Interviewer: The target is a phosphoesterase from Faecalibaculum.

Its sequence: MKIVAASDSHGRDILDDIVRWEPDADLYLHCGDLEDDPRRYPQWLFVKGNNDWMYDMPLTREILFQGLHIYLCHGHTFPYSCRQQAIAREAGEEHCTLALYGHTHVHDDRQIGSVRLVNPGSCWMSRDGRPASYAVITAEDGDISVKFKYEDQWPKDSGADRKKKRWFWQ

The starting minibinder: MVNLVIIQRDPDGRRPRVGPIRIDPEADVSEEAIIRKATGDAPVPPFAVFIVQKMAAKLRAERRAQ

Predicted complex (target, then binder):
């Protein structure tokens, strides 16, 4: 199973490019601060960041998919001093083994108790002096692997595909 | 049988549930039929449609390779 996690895009039109670069992902998860209409990006699951007050998005999601239980939030509702511990506690209470968060614009990959806690960083602008980033997370047989994809390593052929796909259903 | 379940918390504290969305690898492989069987007549979020389509395509490809 392959998961693409992005966050804090702040209106940057990058999510379709990330899908094109990572077309084989099973899930596309955004940790908040999209600052755009989530209906423009129908393949992505969103949560509400502190700058998304005008859009209809949930505060949190719990996703059970192919035996993996994922907690998704932005993290802005927690104090700085205990943010990671509080997120891991909430995720663990819901029996999640992976928790994804954003808000800080700083990538993070750590284990807190039973929870692997990952922040993909900002795909717009990092706050730690590193390039913008997103994360590729693979899970097989209970093993979770995390790779950060930094902007200086993103494809440069950017045939940015701005064509929008129409939903077709009855 | 493969399941997708999503539980979400809205800003007003409600926790609506999407799913279970069940994908039967033995069912008709048309996108419309898979989506209809997985969701019945209920409205389906766009992201769930994409997930179901990807899983169905993957299962069809695995079946052909066997």

Designer: All structures and binding effects here are computed, not measured.

Interviewer: Is the variant with glutamine in place of the binder's Glu32 a weaker or stronger partner for the target?

Designer: Stronger, the prediction says, so it becomes the running best. Neither residue makes a lasting target contact from this spot in the first helix, so the contacts don't explain the gain.

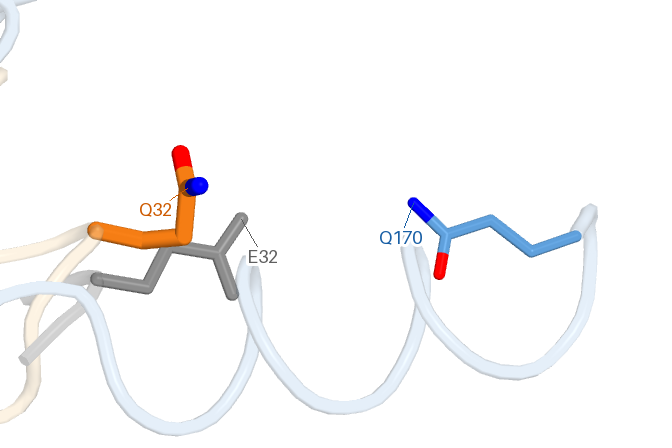
Glutamine (orange) in place of Glu32 (gray), with the target's Gln170 (blue). Dashes in these pictures mark polar contacts in a single prediction; the text counts only contacts that most of the models share.

Interviewer: What happens to binding with tryptophan in place of the binder's Asn3?

Designer: It is predicted to fall sharply, and the edit is dropped. Asn3, in the binder's first strand, pairs backbone to backbone with target Gln66. The variant cannot be placed reliably, perhaps because the bulky ring disturbs that pairing.

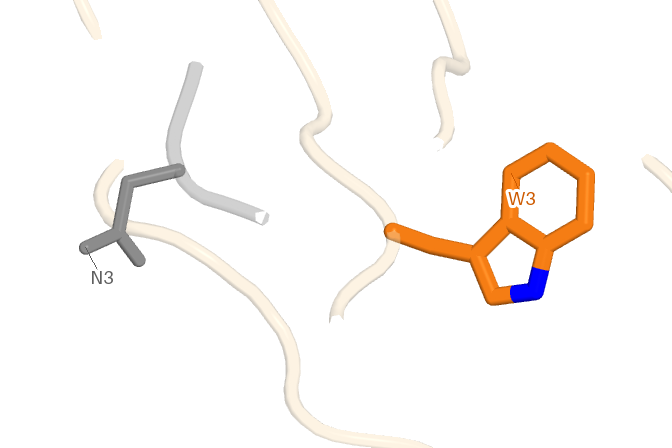
Tryptophan in place of Asn3, laid onto the earlier design's pose.

Interviewer: Would you expect phenylalanine in place of the binder's Lys54 to destabilise the complex?

Designer: Yes, the modelled complex is greatly destabilised, so lysine stays. From the second helix, it hydrogen-bonds to target Tyr28 and the backbone of Pro23 and Ala25. Phenylalanine rests against Tyr28 but cannot donate those bonds, which probably explains the loss. Binder Phe47 also loses its backbone bond to target Pro42.

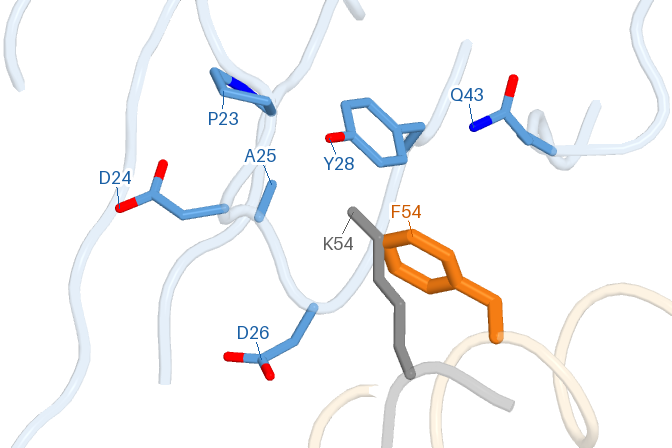
Phenylalanine in place of Lys54, with target Pro23, Ala25, Asp26 and Tyr28.

Interviewer: Does tyrosine in place of the binder's Gln8 make a weaker or stronger partner?

Designer: Far weaker, by prediction, so glutamine remains. This strand residue lies against target Pro58 and Arg61 and hydrogen-bonds to the arginine. No dependable pose emerges with tyrosine, whose rigid ring may not fit there.

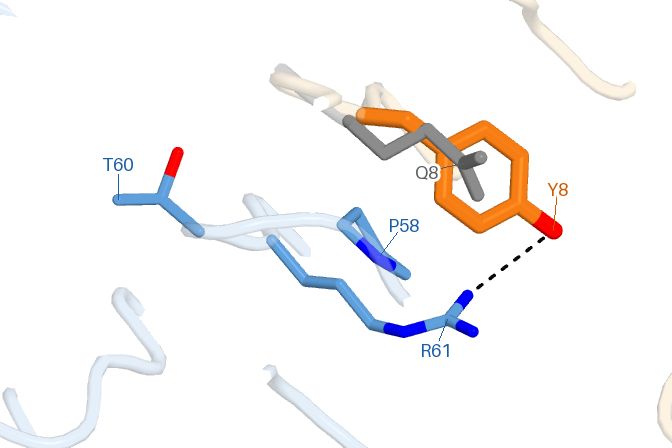
Tyrosine in place of Gln8, with target Pro58, Thr60 and Arg61.

Interviewer: Does methionine in place of the binder's Asp10 leave affinity intact?

Designer: Predicted affinity actually increases, and the edit joins the running best. In the loop after the strand, aspartate only grazes target Pro58 and Leu59. Methionine settles against Pro58, whose nonpolar ring plausibly prefers it to a charged group.

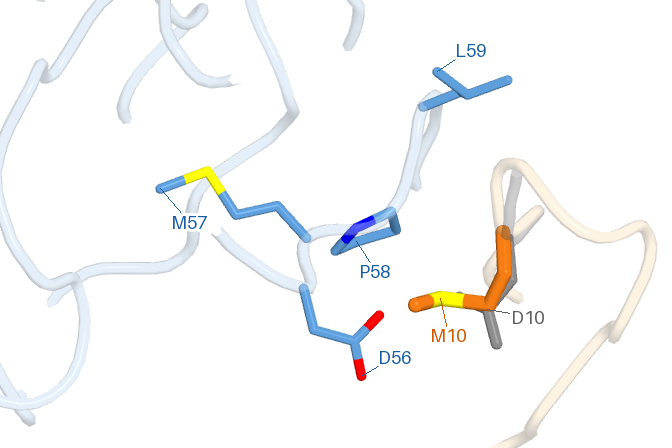
Methionine in place of Asp10, with target Asp56, Met57, Pro58 and Leu59.

Interviewer: What happens to binding with tyrosine in place of the binder's Leu4?

Designer: Computed binding drops steeply, so leucine is kept. It reaches from the strand to target Phe65, whereas the tyrosine variant has no trustworthy placement. A larger side chain with a polar tip may suit this hydrophobic patch poorly.

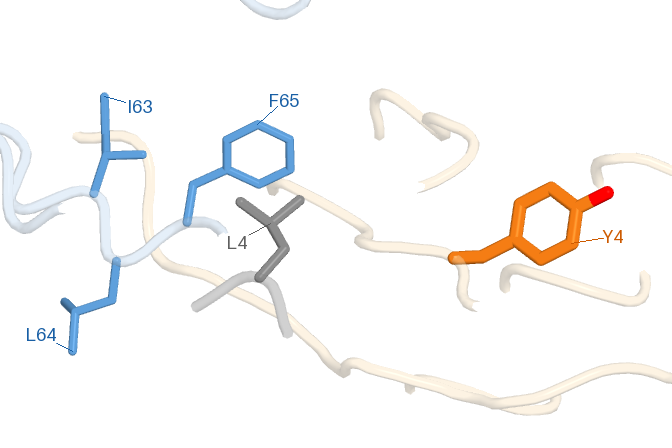
Tyrosine in place of Leu4, laid onto the earlier pose, with target Ile63, Leu64 and Phe65.

Interviewer: Would you expect methionine in place of the binder's Lys58 to destabilise the complex?

Designer: Yes, predicted stability falls, and the edit is set aside. Lys58, on the second helix, forms a salt bridge with target Asp26. Methionine has similar reach but holds no steady contact, suggesting that the positive charge matters.

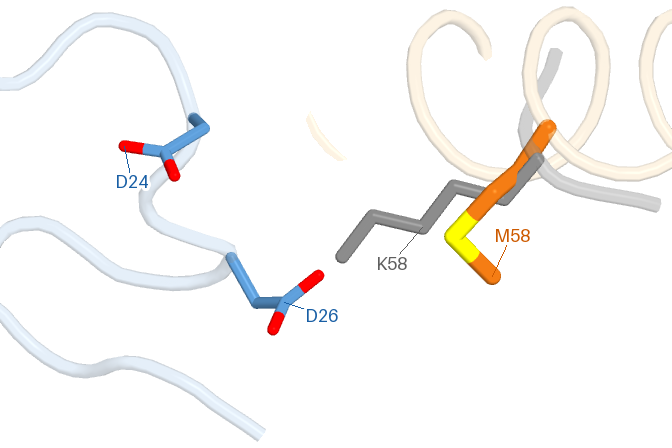
Methionine in place of Lys58, with target Asp24 and Asp26.

Interviewer: Does isoleucine in place of the binder's Leu4 leave affinity intact?

Designer: No, modelled affinity drops, so leucine stays. Isoleucine still touches target Phe65, but binder Ile51 no longer does. Together with the tyrosine result, this suggests that shape matters here as well as hydrophobicity: isoleucine simply branches closer to the backbone.

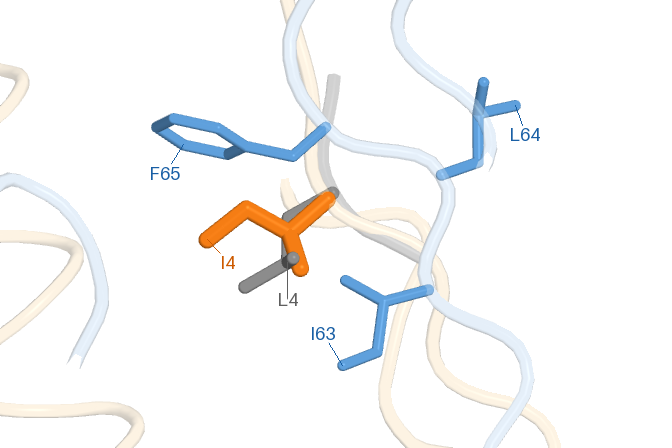
Isoleucine in place of Leu4, with target Ile63, Leu64 and Phe65.

Interviewer: Is the variant with isoleucine in place of the binder's Val5 a weaker or stronger partner?

Designer: Apparently neither, as computed, so the running best stands. Both residues pair through the strand backbone with target Leu64. The larger isoleucine also leans on Leu64, without evident benefit.

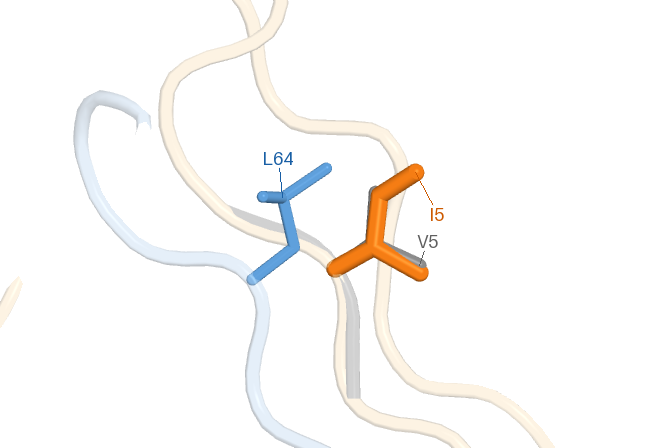
Isoleucine in place of Val5, with target Leu64.

Interviewer: What happens to binding with glycine in place of the binder's Ile7?

Designer: It is expected to stay about level, and isoleucine is retained. The backbone hydrogen bond to target Glu62 survives removal of the side chain, so this strand position probably contributes mostly through its main chain.

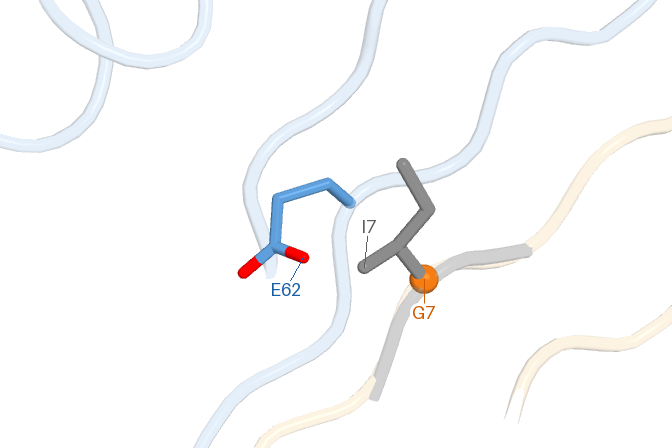
Glycine in place of Ile7, with target Glu62.

Interviewer: Would you expect arginine in place of the binder's Gln8 to destabilise the complex?

Designer: Yes, the complex is predicted to be less stable, so glutamine stays. Arginine still lies against target Pro58 and Arg61, but loses the hydrogen bond and brings a positive charge beside Arg61. Repulsion is a likely cost.

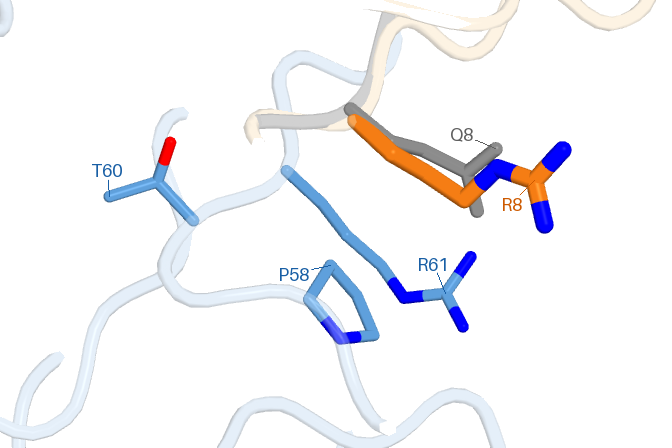
Arginine in place of Gln8, with target Pro58, Thr60 and Arg61.

Interviewer: Does alanine in place of the binder's Ile51 leave affinity intact?

Designer: Predicted affinity actually rises a great deal, making this the running best. On the second helix, isoleucine touches target Leu27 and Phe65, while alanine keeps only Phe65. Elsewhere, binder Met1 and Asn3 gain backbone hydrogen bonds to target Gln66, and binder Ile6 reaches target Leu45. My inference is that the smaller side chain lets the binder seat better.

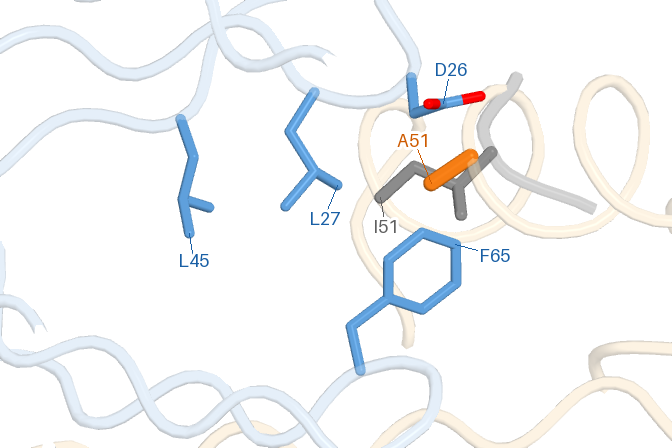
Alanine in place of Ile51, with target Asp26, Leu27, Leu45 and Phe65.

Interviewer: Does leucine in place of the binder's Asn3 make a weaker or stronger partner?

Designer: Neither appreciably, in the prediction, so asparagine remains. Leucine preserves the backbone bonding to target Gln66, though binder Lys54 loses its bond to target Tyr28. The position seems to accept a medium-sized replacement more readily than tryptophan.

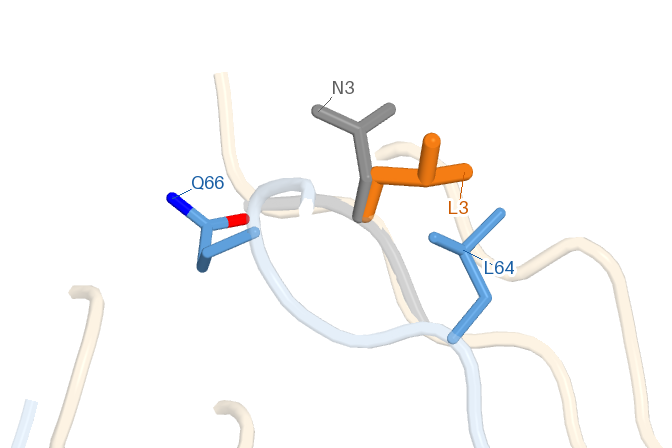
Leucine in place of Asn3, with target Leu64 and Gln66.

Interviewer: What happens to binding with aspartate in place of the binder's Arg9?

Designer: Modelled binding stays roughly put, and the edit isn't carried forward. A salt bridge with target Glu90 gives way to neighbouring negative charges, but aspartate adds a hydrogen bond to target Thr60. Strand pairing with target Leu59 and Thr60 persists and may matter more than charge.

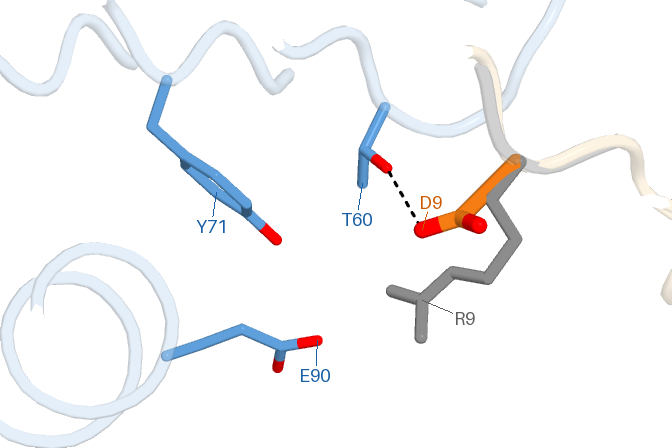
Aspartate in place of Arg9, with target Thr60, Tyr71 and Glu90.

Interviewer: Would you expect aspartate in place of the binder's Gln8 to destabilise the complex?

Designer: No, computed stability is about the same, and the running best is unchanged. Aspartate stays against target Pro58 and Arg61, trading the hydrogen bond to Arg61 for a salt bridge, while binder Ile6 loses touch with that arginine. A compact polar partner for Arg61 seems sufficient, whether neutral or negative.

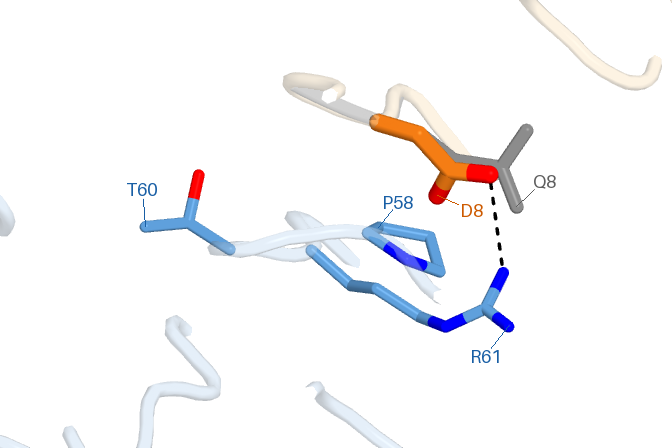
Aspartate in place of Gln8, with target Pro58, Thr60 and Arg61.

Interviewer: Does asparagine in place of the binder's Phe50 leave affinity intact?

Designer: No, predicted affinity drops heavily, so phenylalanine stays. Its ring, on the second helix, covers target Pro42 and Gln43. Asparagine instead meets target Asp26 and bonds to the backbone of Pro23 and Ala25, while binder Met1 and Asn3 lose their bonds to target Gln66. This suggests the binder shifts without its aromatic anchor.

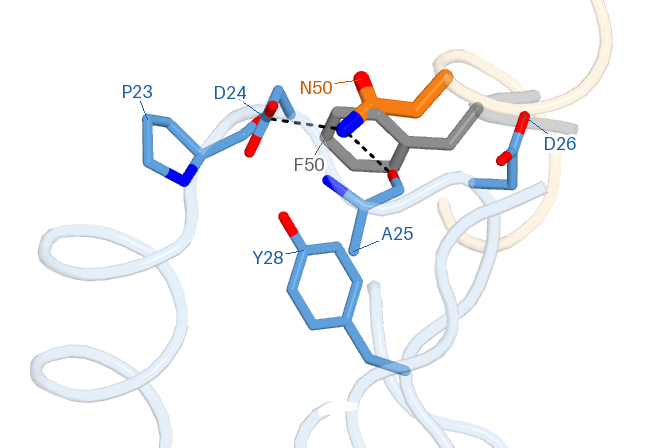
Asparagine in place of Phe50, the old binder laid onto the new pose, with target Pro23, Ala25, Asp26 and Tyr28.

Interviewer: Which design ranks highest overall?

Designer: The one with glutamine in place of Glu32, methionine in place of Asp10 and alanine in place of Ile51. It is predicted to bind far better than the start, with a confidently modelled interface.

Its sequence: MVNLVIIQRMPDGRRPRVGPIRIDPEADVSEQAIIRKATGDAPVPPFAVFAVQKMAAKLRAERRAQ

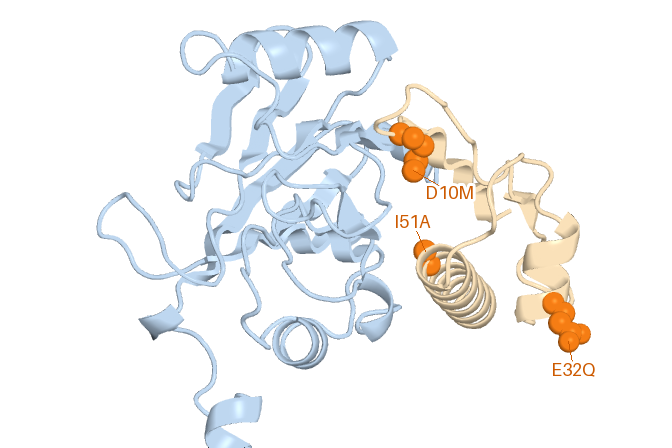
The final complex, target pale blue and binder pale orange, with side chains that differ from the start as orange spheres.

Interviewer: What does this target want from a binder?

Designer: The predictions favor a strand paired along target Leu59 to Gln66. Binder positions 3, 5, 7 and 9 supply backbone bonds and tolerate some side-chain change. Others are more particular: leucine at 4 for target Phe65, and glutamine or aspartate at 8 for target Arg61. Just beyond the strand, methionine at 10 suits target Pro58.

On the binder's second helix, they favor phenylalanine at 50 against target Pro42 and Gln43, a small residue at 51 beside target Phe65, lysine at 54 to bond with the target's backbone, and lysine at 58 for target Asp26. Glutamine at binder position 32 is favored too, for unclear reasons.

They argue against bulky aromatics at binder positions 3, 4 and 8, isoleucine at 4, positive charge at 8, a small polar residue at 50, and nonpolar replacements for either lysine.